Researcher: The target is a YCII-related domain-containing protein from Rhodobacterales: MPVANVVMFEFETSADLENWAEWYKRDGPFPNNEISLFVKTGETSAFGIASYPTEEDRVSGGKLRDALVKGDVPFKIKEIIPFGGPVLVEFIDGVLFPKRVK

The starting nanobody, numbered sequentially along its chain, is: EVQLVESGGGLVQPGGSLRLSCAASGFNFLFYRMSWVRQAPGKGLEWVATINWKGNEKYYVDSVKGRFTISRDNAKKSLYLQMNSLRAEDTAVYYCARLSMLGKNPESTEDVDHRGQGTLVTVSS

Folding the sequences together gives this model.
Amino acid sequence: MPVANVVMFEFETSADLENWAEWYKRDGPFPNNEISLFVKTGETSAFGIASYPTEEDRVSGGKLRDALVKGDVPFKIKEIIPFGGPVLVEFIDGVLFPKRVK
Amino acid sequence: EVQLVESGGGLVQPGGSLRLSCAASGFNFLFYRMSWVRQAPGKGLEWVATINWKGNEKYYVDSVKGRFTISRDNAKKSLYLQMNSLRAEDTAVYYCARLSMLGKNPESTEDVDHRGQGTLVTVSS
């Protein structure tokens, strides 16, 4: 059963939010990630969902995110509130995921 | 302070090999794309190779494909360039370069925001 990080982000500016999205698009996802969503929920707010096959991978992904945002990066964040848990249901393009044959 | 320190250059005969190293400090090396760029005598700066932070995407200028291999060791904050089958045209000062995190073109020098002092590679008989 996959597990996920669900992360609430509040960025300092809308440019910071867009810069995170640009970086993640090019250099993401973190290792062993299966599904990632980064959803803009307001001018400076966003919701990230990242699924992993194991709890170890989920914890590692969270640590990498935390290490990244502590650095001198072009996406300044006011607040990150992370949650973790099992992914109970995934539909991809209307099909229940994970699909046995890719 | 961002520091990039290259080593491993020297004099080598055509067909020989060298391995360049770059030690990084003063920034979070893990999350940056890194490049090697070079400057031959009397020439402009030329992009050579780029590697993403995970090490799973590598790009090379056509003239070095199949001969050079870029790699990185994130735990040691180090970047490497293995140069095989060296030619006289590879003679240059080689620079370790950090790319801007928002850089758009991994196959150019345009997004380099820091580079080291360089290490000289001379390929001569």
């Amino acid at each position: 059963m996959p597990v996920a990080n669900v992360v609430m982000f509040e960025f300092e500016t809308s440019a910071d939010l867009e810069n995170w999205a640009e970086w993640y698009k090019r250099d993401g996802p973190f290792p062993n990630n299966e599904i990632s969503l980064f959803v803009k929920t307001g001018e400076t707010s966003a919701f990230g969902i990242a699924s992993y096959p194991t709890e170890e991978d989920r914890v590692s992904g969270g640590k990498l995110r935390d290490a990244l945002v502590k650095g001198d990066v072009p996406f300044k964040i006011k607040e990150i509130i992370p949650f973790g848990g099992p992914v109970l249901v995934e539909f991809i393009d209307g099909v229940l995921f994970p699909k046995r044959v890719k | 302070e961002v520091q990039l320190v290259e080593s491993g250059g020297g004099l080598v005969q055509p067909g020989g090999s060298l391995r360049l190293s770059c030690a990084a400090s003063g920034f979070n090396f893990l999350f940056y794309r890194m490049s090697w760029v070079r400057q031959a005598p009397g020439k402009g700066l030329e992009w050579v190779a780029t590697i993403n932070w995970k090490g799973n995407e590598k790009y090379y200028v056509d003239s070095v494909k199949g001969r050079f291999t870029i790699s990185r060791d994130n735990a040691k904050k180090s970047l490497y360039l293995q140069m095989n089958s060296l030619r006289a045209e590879d003679t240059a000062v080689y620079y370790c370069a950090r790319l801007s995190m928002l850089g758009k073109n991994p196959e150019s020098t345009e997004d380099v925001d820091h580079r080291g002092q360089g290490t000289l590679v001379t390929v001569s008989s």

Modeller: Every structure and binding outcome here is computed rather than measured.

Researcher: Binder F31, in CDR1, rests against target W23, L64, A67 and L68. Can I order F31W without worrying about losing binding?

Modeller: No, predicted binding drops sharply, and no reliable complex emerges. The larger indole may not fit this helical, hydrophobic patch.

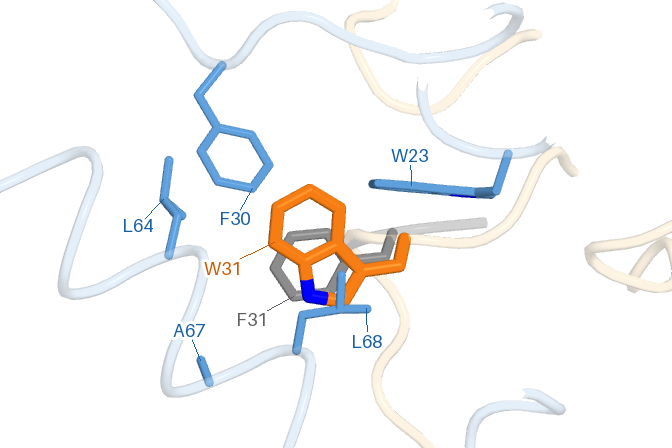
F31W near target W23, L64, A67 and L68, with the old side chain gray, the new one orange and target residues blue. Only one of the repeated predictions is pictured each time, with dashes for its possible hydrogen bonds; the text goes by what most predictions agree on, which may be fewer bonds.

Researcher: Binder K54, in CDR2, hydrogen-bonds to the backbone of target loop residues G28 and P29. Good or bad for binding: K54F?

Modeller: Very bad, as modelled, with the nanobody's placement uncertain. A phenyl ring cannot donate hydrogen bonds to backbone carbonyls, which probably matters here.

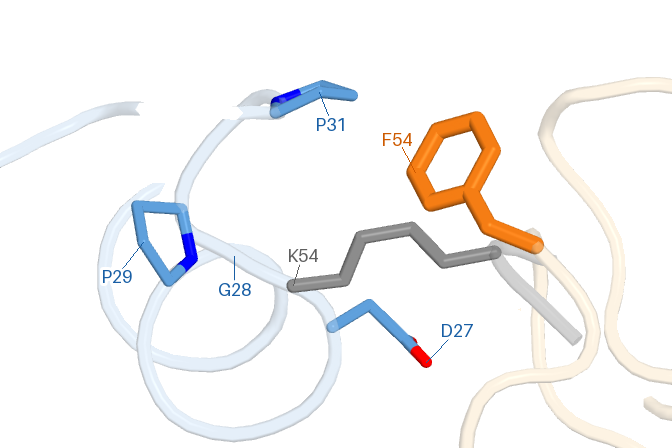
K54F overlaid on the earlier pose, beside target G28, P29 and P31.

Researcher: Binder W53 lies against target D27, F30 and P31 and hydrogen-bonds to the D27 backbone. Is the W53H variant a stronger binder than the working design?

Modeller: No, it is predicted to be far weaker, with no dependable binding mode. Histidine can donate a hydrogen bond but may cover too little of the loop.

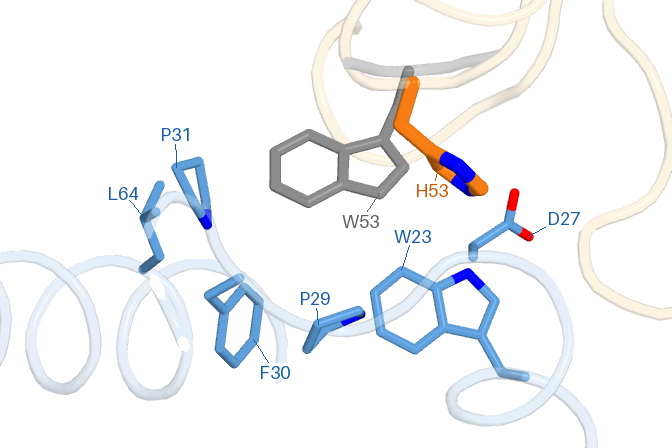
W53H overlaid on the earlier pose, near target D27, F30 and P31.

Researcher: In CDR3, the backbone of binder G103 hydrogen-bonds to target R26. Can I safely order G103R?

Modeller: No, expect much weaker binding. The geometry is uncertain, but a positive charge beside target R26 could be repelled.

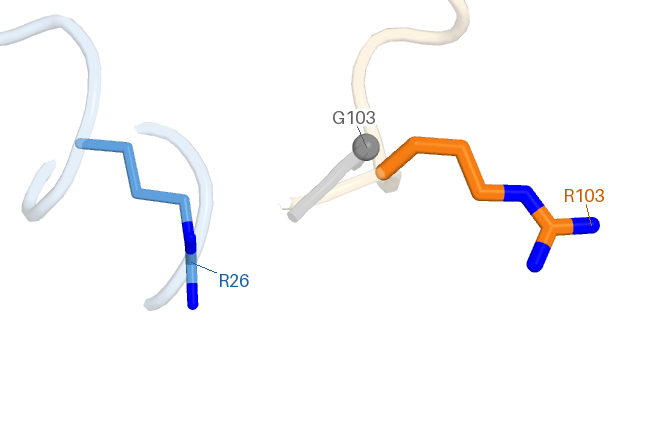
G103R beside target R26.

Researcher: Good or bad: G103R by target R26, together with W53F at the contact with target D27, F30 and P31?

Modeller: Very bad in the prediction, with no trustworthy complex. Phenylalanine lacks the indole's hydrogen-bond donor, but G103R already does poorly alone, so W53F cannot be judged separately.

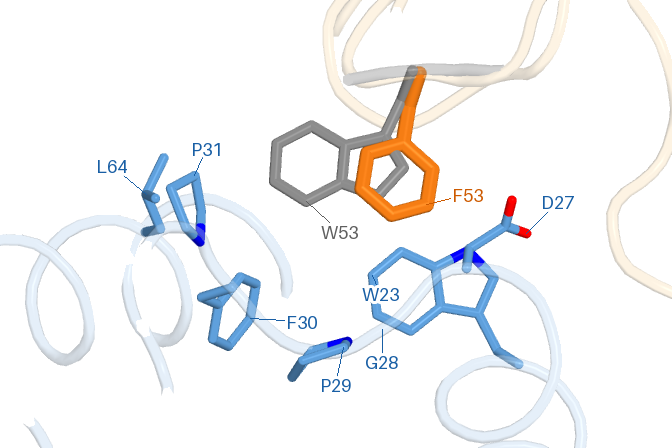
W53F overlaid on the earlier pose, near target D27, F30 and P31.

Researcher: Binder R33, in CDR1, touches target D27 but sits near the like charge of target R26. Does R33Y bind more strongly than the working design?

Modeller: No, modelled binding is far weaker and the arrangement unclear. Attraction to the acidic D27 may outweigh the nearby repulsion.

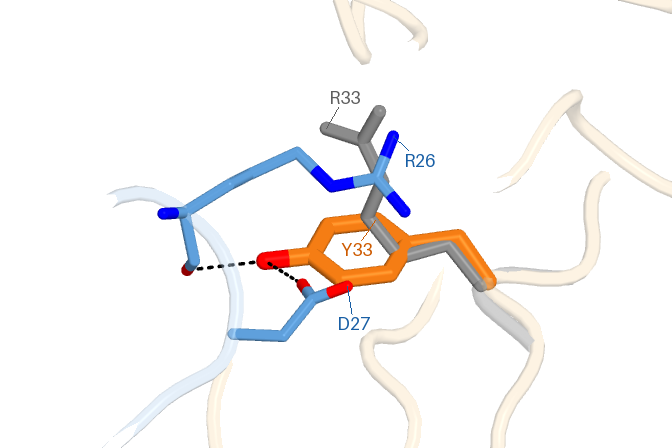
R33Y beside target R26 and D27.

Researcher: Can I order R33G with K54S without losing binding? The old side chains meet target D27 and the target G28–P29 backbone, respectively.

Modeller: No, predicted binding falls steeply, leaving no convincing complex. Both replacements are probably too short for those contacts, though their effects cannot be separated.

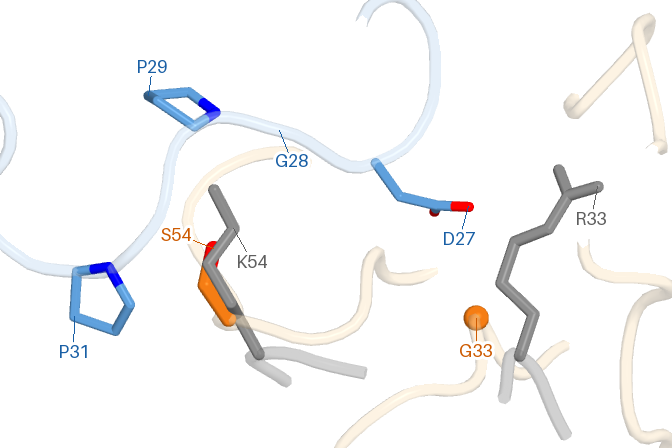
K54S and R33G near target D27, G28 and P29.

Researcher: Binder L102 touches target N19 and P74, and the backbones of L102 and G103 hydrogen-bond to target R26. Good or bad: L102Q with G103W?

Modeller: Good: predicted binding improves, and both mutations enter the working design. Q102 keeps only the P74 contact. W103 retains the backbone bond, lies against target R26 and D27, and hydrogen-bonds to D27. Binder R33 also gains a bond to the R26 backbone and escapes the close like charge. The indole's broad face and donor plausibly suit this polar helix, but neither mutation is tested alone.

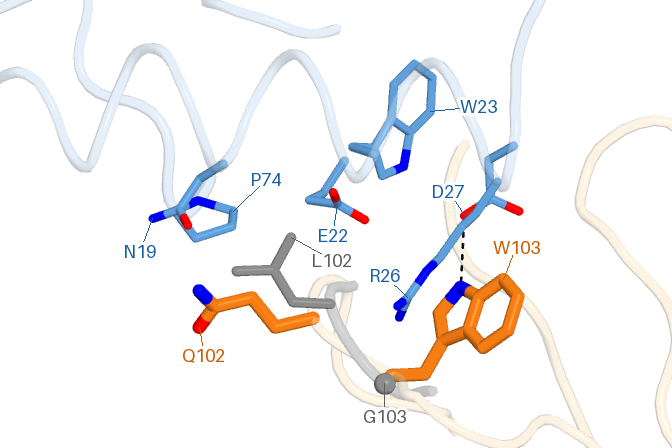
L102Q and G103W among target N19, R26, D27 and P74.

Researcher: Binder K54 now touches target P31 as well as the G28–P29 backbone, while binder W103 covers target R26 and D27. Is K54Y with W103H stronger than the working design?

Modeller: No, it is computed to be much weaker, without a reliable placement. Losing lysine's amine, shrinking the indole, or both could be responsible.

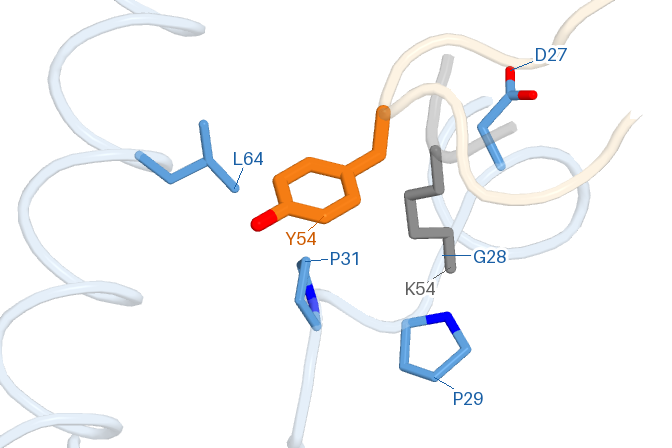
K54Y near target G28, P29 and P31.

Researcher: Binder N28, in CDR1, only grazes target A67. Can I order N28D without worrying?

Modeller: Yes, binding is expected to improve, and N28D joins the working design. Aspartate still just brushes A67, so the contacts do not explain the gain.

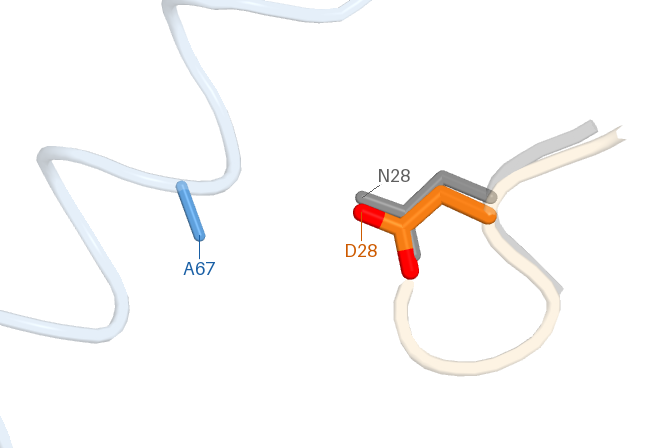
N28D beside target A67.

Researcher: Good or bad: K54R with W103G, replacing the lysine on target G28, P29 and P31 and the tryptophan on target R26 and D27?

Modeller: Bad, by a wide predicted margin, with no clear binding mode. Glycine gives up the indole's contacts, and arginine may have an unsuitable shape despite keeping the charge. Either could account for it.

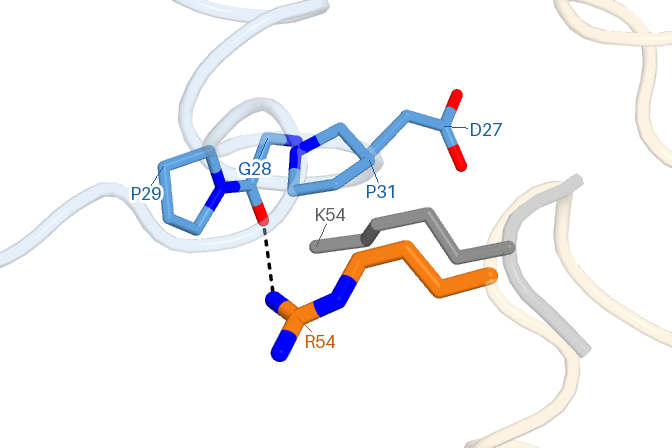
K54R near target G28, P29 and P31.

Researcher: Binder D28 skims target A67, and binder F31 sits against target L64, A67 and L68. Is D28E with F31I stronger than the working design?

Modeller: No, far weaker as modelled, and its contacts are uncertain. Branched isoleucine may substitute poorly for a flat ring, though the longer acid could contribute.

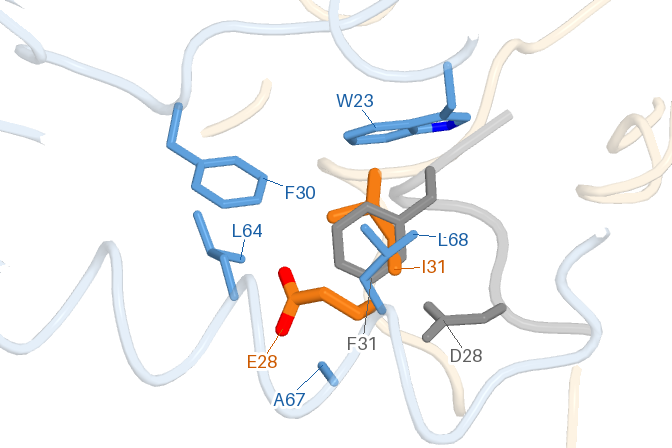
F31I and D28E near target L64, A67 and L68.

Researcher: Can I safely order F31L with K104E? Binder F31 occupies that same patch, and binder K104, in CDR3, hardly reaches target R26.

Modeller: No, expect a large loss, with no credible complex. An acid near R26 sounds attractive, but any benefit fails to carry the pair. Losing the aromatic ring is one possible cause.

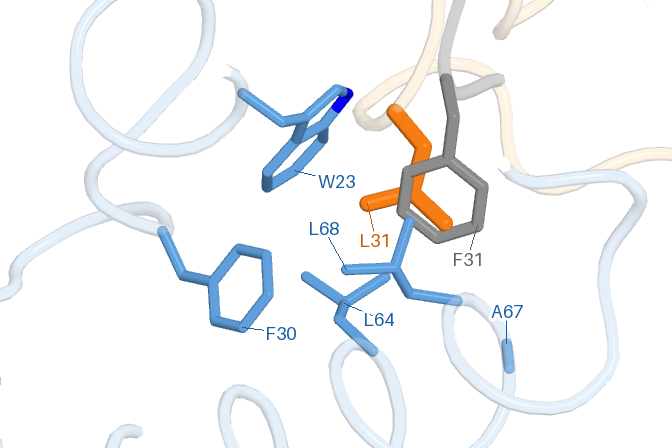
F31L near target W23, L64, A67 and L68.

Researcher: Binder K54 meets target G28, P29 and P31, and binder Q102 leans on target P74. Good or bad: K54V with Q102V?

Modeller: Very bad for predicted binding, and the placement is unresolved. Valine cannot make lysine's hydrogen bonds, which may be explanation enough. The share due to Q102V is unknown.

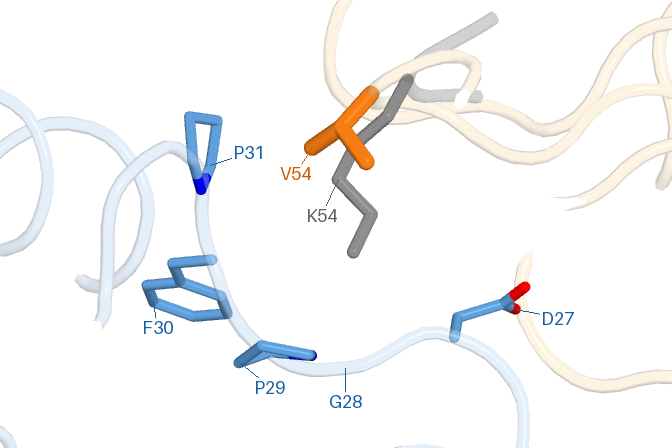
K54V near target G28, P29 and P31.

Researcher: Binder S108, in CDR3, has no consistent contact with the target. Is S108G stronger than the working design?

Modeller: No, it is predicted to be much weaker, with no dependable complex. Contacts do not explain this, although glycine might loosen CDR3.

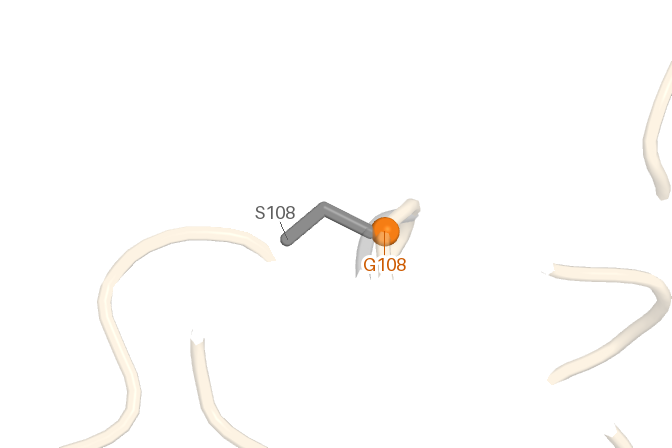
S108G overlaid on the earlier pose, with no target residue close enough to draw.

Researcher: Binder Y32, in CDR1, lightly touches target D72. Can I order Y32R without losing binding?

Modeller: Yes, predicted binding improves, and the working design takes Y32R. Arginine makes no persistent target contact, so longer-range attraction to D72 is only a guess.

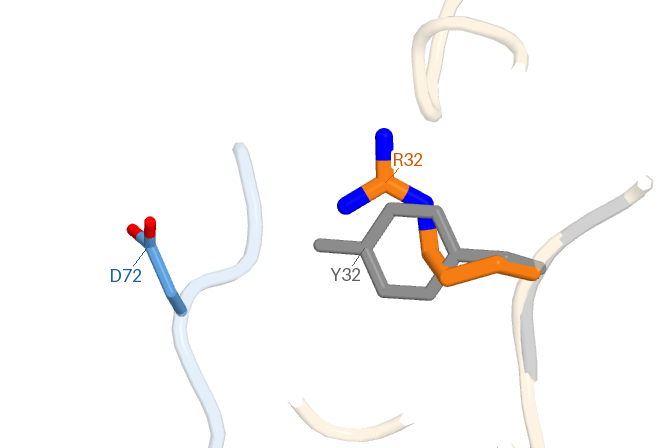
Y32R near target D72.

Researcher: Binder R33 now forms a salt bridge with target D27 and hydrogen-bonds to the target R26 backbone. Good or bad in this setting: R33Y?

Modeller: Bad, with a large computed loss. Tyrosine touches and hydrogen-bonds to D27, but the salt bridge and backbone bond disappear. Binder W53 also loses target P31, binder M101 loses target W23, and binder W103 loses its hydrogen bond to D27. Arginine probably helps seat the surrounding interface.

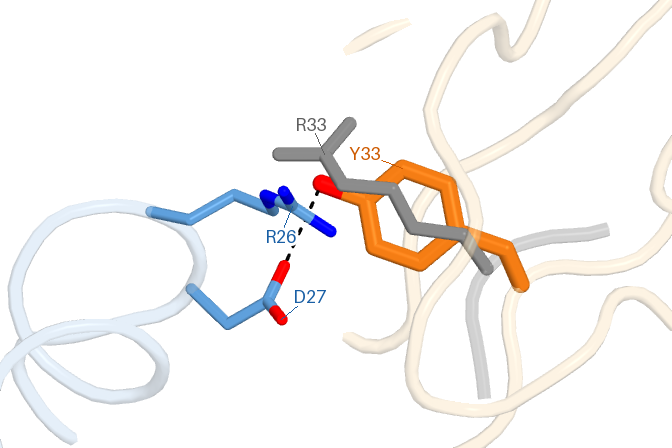
R33Y beside target R26 and D27.

Researcher: Which design is best overall?

Modeller: The one carrying N28D, Y32R, L102Q and G103W, which has a confidently modelled interface and far better predicted binding than the start: EVQLVESGGGLVQPGGSLRLSCAASGFDFLFRRMSWVRQAPGKGLEWVATINWKGNEKYYVDSVKGRFTISRDNAKKSLYLQMNSLRAEDTAVYYCARLSMQWKNPESTEDVDHRGQGTLVTVSS

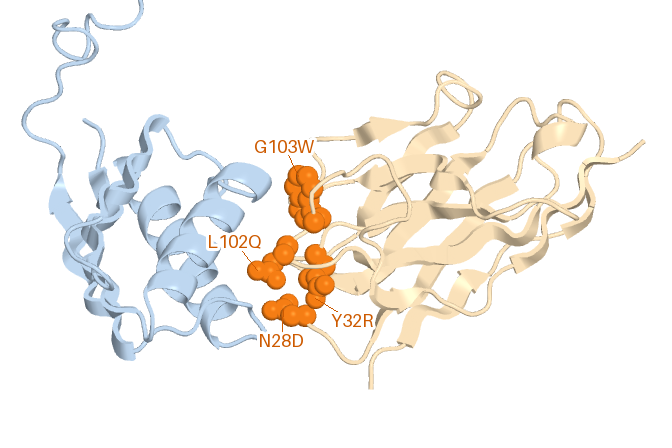
The final complex, with the target pale blue, the binder pale orange and side chains that differ from the start as orange spheres.

Researcher: What does this target want from a binder?

Modeller: The predictions favor close packing and hydrogen bonds along target R26 to P31. Binder R33 supplies a positive charge for target D27, binder W53 and W103 supply broad rings with donors, and binder K54 reaches the loop backbone with its amine. W103 is favored together with Q102, which rests on target P74.

Hydrophobic contacts complete the site. Binder F31 fits against target L64, A67 and L68, while binder M101, never varied, meets target W23, V73, P74 and F75. At the edge, binder D28 and R32 are favored for reasons the contacts leave open.

In the binder, the predictions argue against tryptophan at 31, tyrosine at 33, histidine at 53, phenylalanine at 54, arginine at 103 and glycine at 108. They favor leaving F31, R33, W53 and K54 alone, since every variant altering one of them fares far worse, though many of those carry a second mutation.